Editing a nanobody against TsaE

The target is the tRNA threonylcarbamoyladenosine biosynthesis protein TsaE from Bacteroidota, possibly a single domain of it: MSQHIIPIPRLEALPQVAASFATLVEERGIIAFWGGMGFGKTTFIKALARHWEVLDEVTSPTFSLINEYHTANGQRVYHMDFYRIESLDEAFDLGLEDYFNDPNARVLMEWPSVVEPLLPQDRLDVTLAVDDDGLRTISFTL

The starting nanobody, numbered sequentially along the chain: DVQLQASGGGSVQAGGSLRLSCVASQNIFRKVLSGWYRQVPGSQRERVALIHDDITAYAGSVEGRFTISRDNAKNSIYLQMNNLKPEDSAVYYCRAHLGGIYWGQGTQVTVSS

Folding the sequences together gives this model.
């Protein structure tokens, strides 16, 4: 077990942060992002998608719930945002198992708390935090 | 277990410079979050500078004056402290986060007016 923390000192550091993160987690296909409003979840996901050479415009899927992107080498990236989901019944109706079981895809989830009982056990949980001095960090355990 | 040994503290006049060193017993600094914290008596330790890979972060009070760096061949990180002020006086600790938190022994920095 190894806990990792990567600082995000400024927006210009995001390409390097995304590259370092991607190298460390390269085999993890399902990633849940935890953290409060404005902590930078979508901004980091955009940088990570750029690192993976996603061809699509990456936008917050708050209203669409799930966006599907494609990388230059043909992999799929599902970008999910459960902020507006109010119950497990709503989450169940999304059929999330089909996304989690796609072997040629990565899944990136924002606001996973309401759907947590439906999340696979082998997921990577990534926490975005802002410390007392305003420094953003991402942390996770491999 | 990993052991960290900090050194390089001392006394200087305001405006002066010091360089702190932290040597690890193992080659750990390449891919772990590490850095420097400082503490004055009666206060909590405060973050001064962090490094992970090539990414650096600084406390606002030291940005522009302090530079953290890493030398993997020497299993070391450094803190170059320039334009020192009396408020920089503290015990400085290095820290590494490798499956747990490891602290070095402190090194005293004293900046005179």
């Amino acid at each position: 077990m190894s806990q990792h923390i990567i600082p995000i000192p400024r927006l210009e550091a995001l390409p390097q942060v995304a590259a370092s993160f991607a190298t460390l987690v390269e085999e993890r296909g399902i990633i849940a992002f935890w953290g409060g409003m404005g902590f930078g979840k979508t901004t980091f996901i955009k940088a990570l998608a750029r690192h993976w050479e996603v061809l699509d415009e990456v936008t917050s899927p708050t209203f669409s719930l799930i966006n599907e992107y494609h990388t230059a080498n043909g992999q799929r990236v599902y970008h999910m945002d459960f902020y507006r989901i109010e119950s497990l019944d709503e989450a169940f109706d999304l059929g999330l198992e089909d996304y989690f079981n796609d072997p040629n895809a990565r899944v990136l989830m924002e606001w996973p708390s309401v759907v947590e009982p439906l999340l696979p056990q082998d997921r990577l949980d990534v926490t975005l935090a802002v410390d007392d001095d305003g420094l953003r960090t991402i942390s996770f355990t491999l | 277990d990993v052991q960290l040994q900090a050194s390089g503290g001392g006394s200087v006049q305001a405006g002066g410079s010091l360089r702190l060193s932290c040597v690890a017993s193992q080659n750990i600094f390449r891919k772990v979050l590490s850095g420097w914290y400082r503490q004055v008596p009666g206060s909590q330790r405060e973050r001064v500078a962090l490094i992970h890979d090539d990414i650096t972060a600084y406390a606002g009070s030291v940005e522009g004056r302090f530079t953290i760096s890493r030398d993997n061949a020497k299993n070391s990180i450094y803190l170059q402290m320039n334009n020192l002020k009396p408020e920089d006086s503290a015990v400085y600790y290095c820290r590494a986060h490798l499956g747990g938190i490891y602290w070095g022994q402190g090194t005293q920095v004293t900046v005179s007016s």

All structures and binding effects described here are computed, and none has been measured.

The first variant carries L50F and A57I, both in the binder's CDR2. The starting design has no reliable placement on the target, so neither Leu50 nor Ala57 has a known partner. The pair is predicted to weaken binding. The variant cannot be placed with confidence either, so no contacts explain why the extra hydrophobic bulk fares worse.

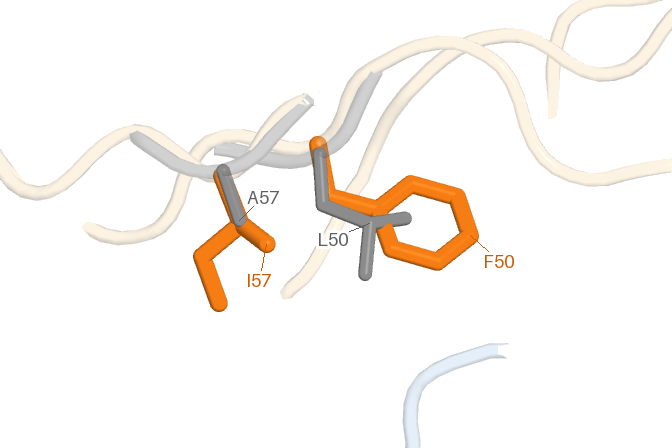
A57I and L50F, with the old binder overlaid on the new pose and no target residue near enough to draw; close-ups show old side chains in gray, new ones in orange and target residues in blue. Each close-up shows one of several predicted models, with close polar atoms joined by dashes; the text follows the consensus of the predictions, so the two can differ.

Next comes A57G alone, which removes the methyl group of Ala57, a residue with no assignable contacts. Predicted binding is weaker than for the starting design. The placement remains uncertain. Glycine may loosen the backbone, but no modelled contact supports that guess.

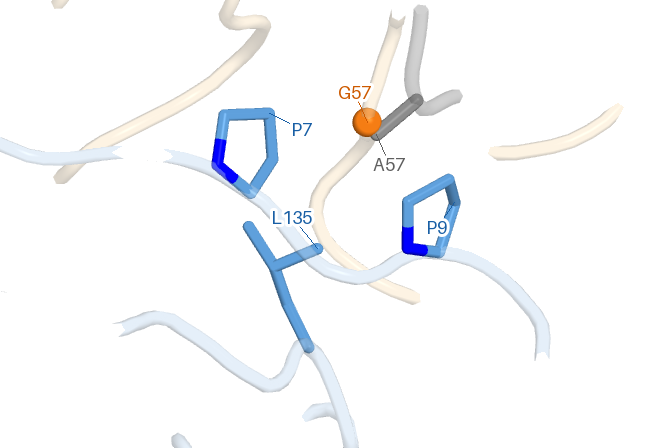
A57G, shown with target Pro7, Pro9 and Leu135.

L33K puts a positive charge in CDR1, while D53N removes a negative one from CDR2. What Leu33 and Asp53 touch in the starting design is unknown. Together the edits are predicted to weaken binding. The more positive binder still finds no definite site, leaving the cause open.

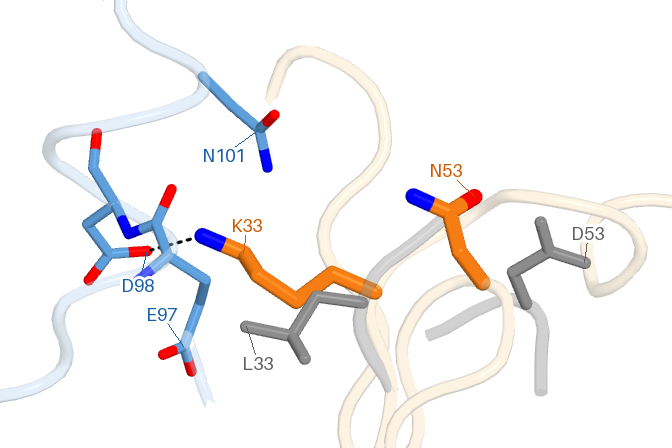
L33K and D53N, with the old binder overlaid on the new pose, near target Glu97, Asp98 and Asn101.

The following variant replaces a pair of binder leucines through L33Q and L50G. Neither has an established partner. Binding is expected to weaken. Both edits give up hydrophobic surface that might be useful, although the pose is too uncertain to show it.

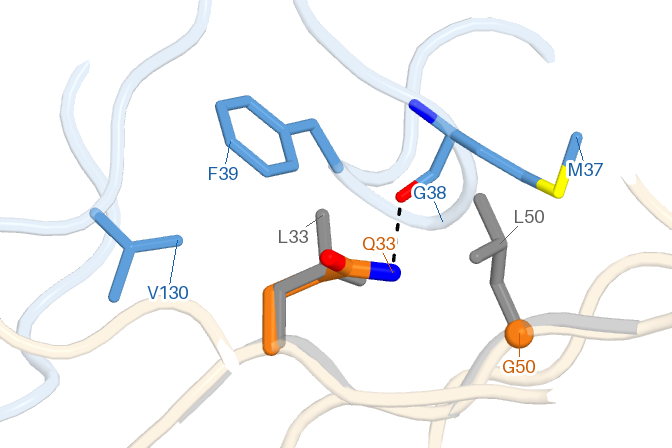
L33Q and L50G, with the old binder overlaid on the new pose, near target Met37, Gly38, Phe39 and Val130.

D53E lengthens an acidic side chain in CDR2, and I55P constrains the backbone nearby. The contacts of Asp53 and Ile55 are undefined. This variant is predicted to bind more weakly than the start. Proline could distort the loop, but without a dependable model of the complex, the effect cannot be traced to either edit.

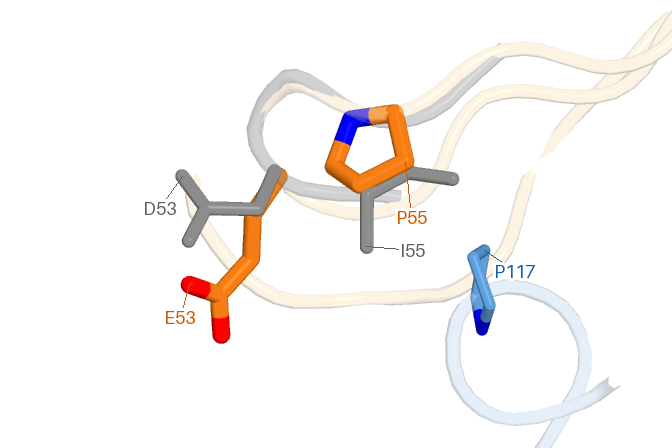
I55P and D53E, with the old binder overlaid on the new pose, near target Pro117.

L50V shortens a hydrophobic CDR2 residue, and I55R exchanges another for a long, charged one. Again the old residues have no known partners. The prediction is weaker binding, with no trustworthy interface to explain it. The starting sequence remains the best design so far.

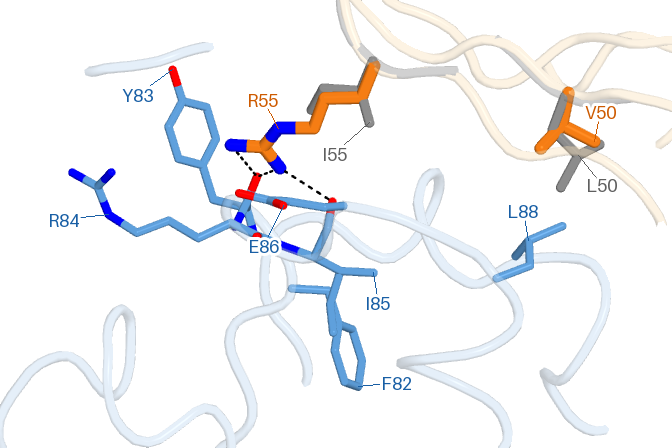
I55R and L50V, with the old binder overlaid on the new pose, near target Phe82, Tyr83, Arg84, Ile85, Glu86 and Leu88.

A57D adds an acid to CDR2, and H97R adds a base to CDR3. Neither Ala57 nor His97 has contacts that can be assigned. The combination is predicted to strengthen binding, and both edits are carried forward.

The nanobody now settles on a definite site. Its Asp57 lies against target Pro9 and forms a salt bridge with Arg10, in a loop near the target's N-terminus. Its Arg97 rests on target Ile5, in a strand, and pairs with Asp131. Matching opposite charges at separate points plausibly fixes the binder's orientation, though the share of each edit is unknown.

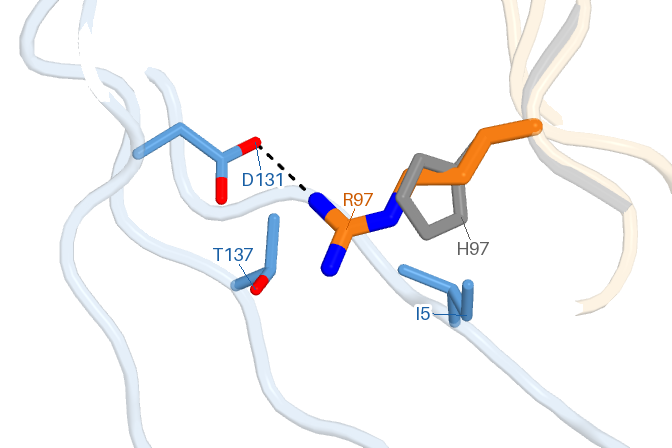
H97R, with the old binder overlaid on the new pose, near target Ile5, Asp131 and Thr137.

D54S and D57H each remove an acid from CDR2. In the best design so far, Asp54 only grazes target Gln16, while Asp57 contacts Pro9 and pairs with Arg10. Predicted binding weakens sharply, and the defined pose disappears. Histidine cannot supply the negative charge that Arg10 pairs with, which makes D57H the likelier cause, but D54S is not tested separately.

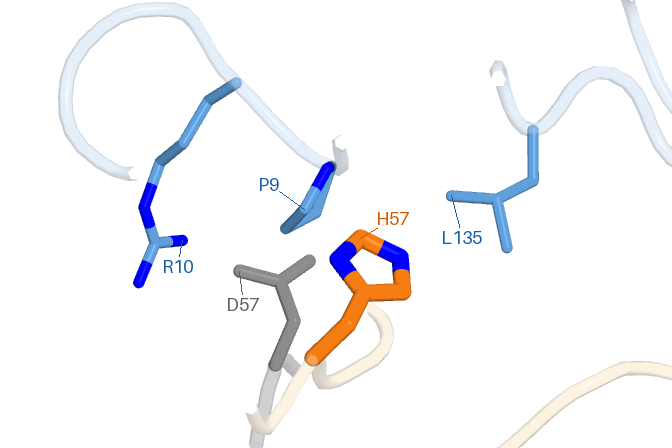
D57H, shown with target Pro9, Arg10 and Leu135.

H52F changes a single CDR2 residue. The binder's His52 hydrogen-bonds to the backbone of target Ile5 and sits against Ile6 and Pro7. The edit is predicted to strengthen binding greatly, and it joins the best design so far.

Phe52 gives up the hydrogen bond but keeps the contacts with Ile6 and Pro7. Next door, binder Asp53 gains a hydrogen bond to Ser20 on a target helix. A nonpolar ring probably suits this hydrophobic patch better than histidine does, and it may also seat the loop so that Asp53 reaches its partner.

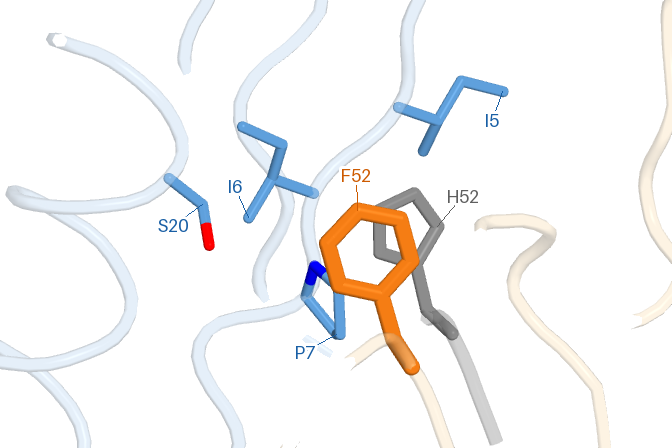
H52F, shown with target Ile5, Ile6, Pro7 and Ser20.

D57S, R95Y and R97M replace charged binder residues with neutral ones. Asp57 touches target Pro9 and forms the salt bridge with Arg10. In CDR3, Arg95 pairs with target Asp131 and Asp132, and Arg97 contacts Ile5 and Asp131. A large loss of binding is predicted, and the variant has no reliable placement. Methionine could in principle still cover Ile5, but none of the new side chains can form a salt bridge. The loss of charge pairing on both sides of the site is the likely reason.

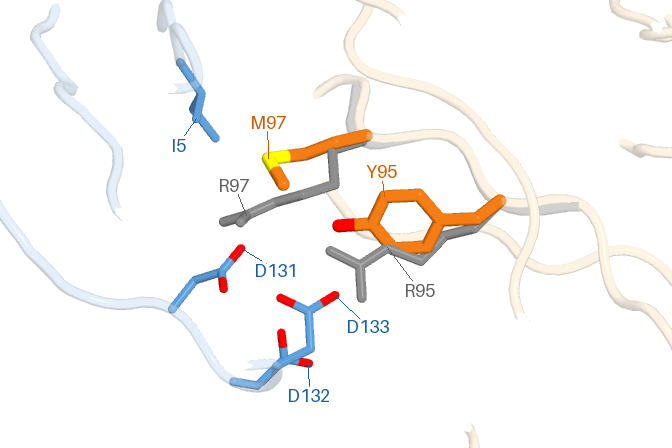
R97M and R95Y, with the variant overlaid on the earlier pose, near target Ile5, Asp131, Asp132 and Asp133.

Another variant combines F52H, I55F and G99N. Binder Phe52 covers target Ile6 and Pro7, Ile55 nestles among Pro9, Gln16 and Val17, and Gly99 in CDR3 brushes Gln3. These edits are predicted to weaken binding greatly, and the pose becomes uncertain. Returning to histidine undoes an earlier gain, yet His52 was compatible with a defined pose before. The other edits may therefore add to the loss, perhaps because a phenyl ring is too bulky for the space Ile55 fills.

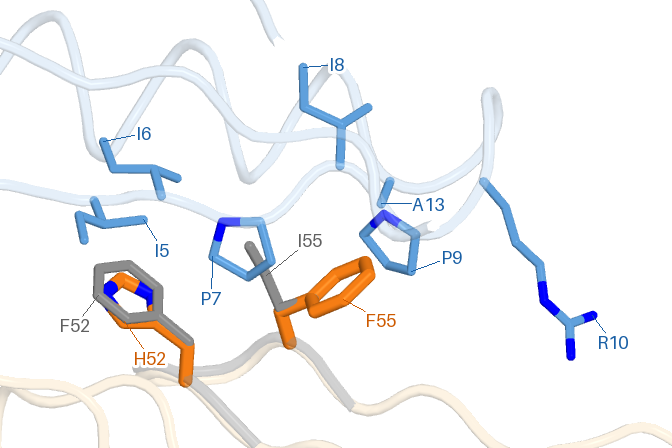
I55F and F52H, with the variant overlaid on the earlier pose, near target Ile5 through Arg10 and Ala13.

L33R, I55L and D57N come next. Binder Leu33 rests on target Pro7, Ile55 contacts Pro9, Gln16 and Val17, and Asp57 pairs with Arg10. Binding is expected to be far weaker, and no dependable pose survives. Asparagine keeps roughly the shape of aspartate without its charge, arginine brings a charge to a nonpolar contact, and leucine branches differently from isoleucine. Any of these could matter, and their effects cannot be separated.

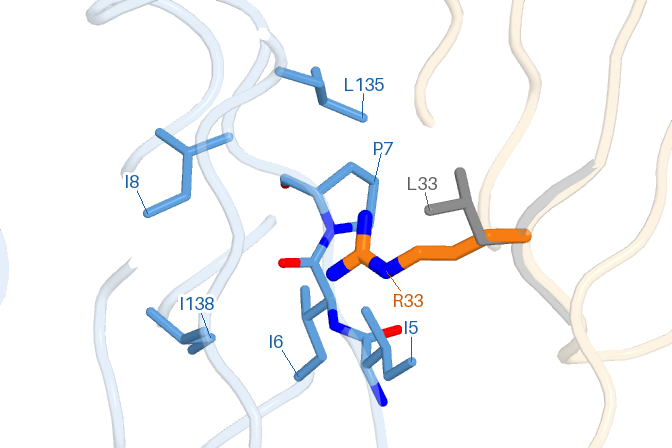
L33R, with the variant overlaid on the earlier pose, near target Ile5, Ile6, Pro7, Ile8, Leu135 and Ile138.

D53H and D57W put rings in place of CDR2 acids. Asp53 hydrogen-bonds to target Ser20, and Asp57 lies against Pro9 and Arg10. The variant is predicted to weaken binding severely and can no longer be placed with confidence. Tryptophan can stack with arginine, but here it evidently does not rescue the pair. Histidine, serine, asparagine and tryptophan in place of Asp57 have all accompanied a lost pose. That points to a need for the negative charge, although each came with other edits.

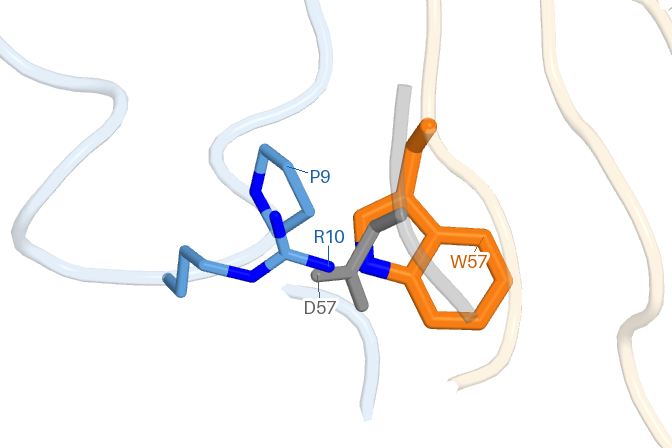
D57W, shown with target Pro9 and Arg10.

F29S and Y58T exchange aromatic residues for small polar ones. Phe29 in CDR1 has no lasting contact with the target, and Tyr58 in CDR2 hydrogen-bonds to target Arg10 through its backbone. Predicted binding strengthens, so both edits are kept.

Ser29 also stays clear of the target, and Thr58 retains the backbone hydrogen bond, which does not require a ring. Elsewhere, binder Lys31 now reaches target Leu24 on the helix. A small shift in CDR1 might be responsible, but the contacts at the edited positions do not explain the gain.

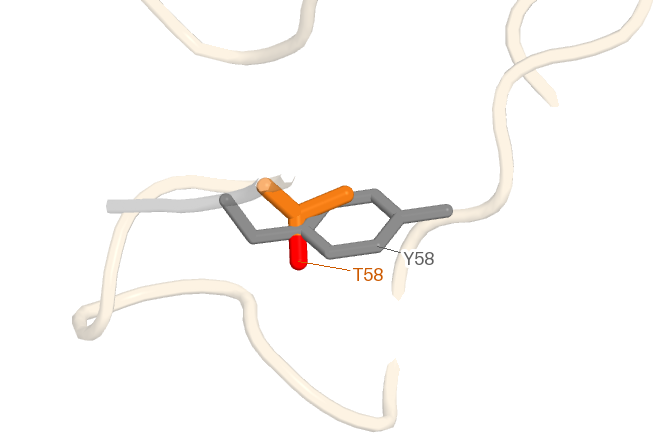
Y58T, with no target residue near enough to draw.

K31M is then paired with F52H. Binder Lys31 leans on target Leu24, and Phe52 on Ile6 and Pro7. Against the best design so far, the predicted weakening is large.

The binder stays at the site, but its contacts rearrange. Met31 touches target His4 instead of Leu24. His52 recovers its hydrogen bond to the Ile5 backbone and contacts Ile5, Ile6 and Pro7. Binder Ile55 loses Val17 and picks up Pro7, Asp53 loses Ser20, and Arg97 no longer rests on Ile5. The binder seems to shift away from the helix. This fits the earlier preference for Phe52, though K31M may contribute.

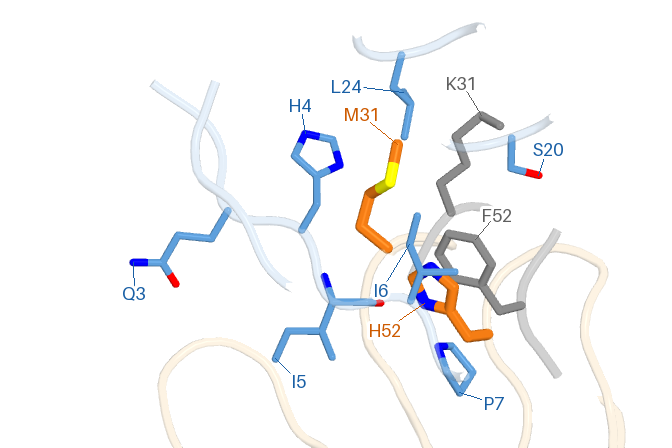
F52H and K31M, shown with target Gln3 through Pro7, Ser20 and Leu24.

K31Y, D54V and I101S make one edit in each CDR. Lys31 contacts target Leu24, while Asp54 and Ile101 have no persistent partners. The set is predicted to strengthen binding, and all of its edits are retained.

Tyr31 keeps the contact with Leu24, and Val54 now sits against target Gln16. Ser101 remains off the interface. Framework Arg47 of the binder also gains a hydrogen bond to the backbone of target Asp133. A broad ring and a small nonpolar side chain plausibly cover the helix better than the charged residues they replace, but no single edit can be credited.

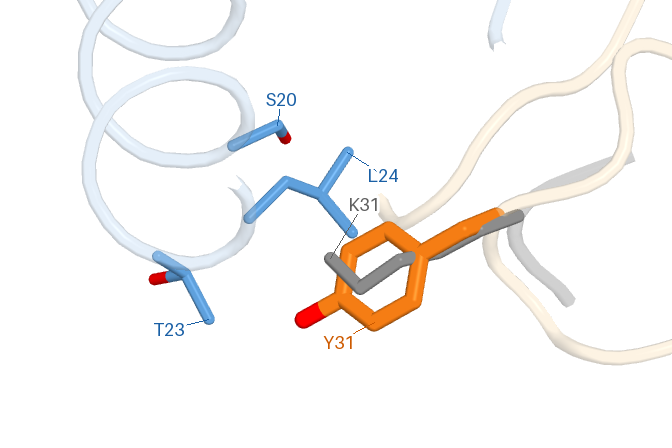
K31Y, shown with target Ser20, Thr23 and Leu24.

This last variant is the best overall. It carries F29S, K31Y, H52F, D54V, A57D, Y58T, H97R and I101S, has a confidently modelled interface, and is predicted to bind far more strongly than the start.

Its sequence is: DVQLQASGGGSVQAGGSLRLSCVASQNISRYVLSGWYRQVPGSQRERVALIFDVITDTAGSVEGRFTISRDNAKNSIYLQMNNLKPEDSAVYYCRARLGGSYWGQGTQVTVSS

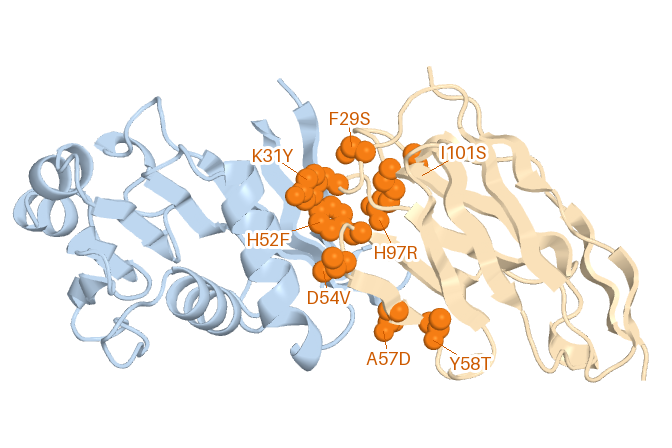
The whole final complex, with the target in pale blue, the binder in pale orange and the side chains that differ from the start as orange spheres.

Against this target, the predictions favor a nonpolar center flanked by matched charges, with CDR2 supplying much of the interface. The clearest preference, from an edit made alone, is for phenylalanine over histidine at binder position 52, against target Ile6, Pro7 and Ser20. Around it, binder Leu33 covers Ile5 and Pro7, Leu50 covers Pro7 and Leu135, and Ile55 fits against Pro9, Gln16 and Val17. Along the target helix, the favored design places Tyr31 on Leu24 and Val54 on Gln16, with Asp53 hydrogen-bonded to Ser20.

At one edge, the predictions favor an acid at binder position 57 for target Arg10, which also engages framework Glu63 and the backbone of Thr58. At the other, they favor arginine at position 97 for target Asp131 and Ile5, with framework Tyr37 and Arg47 meeting Asp133. They disfavor histidine at 52 and, on the evidence of combined edits only, neutralizing Asp57 or the CDR3 arginines, replacing Asp53, putting a charge at 33 or reshaping Ile55.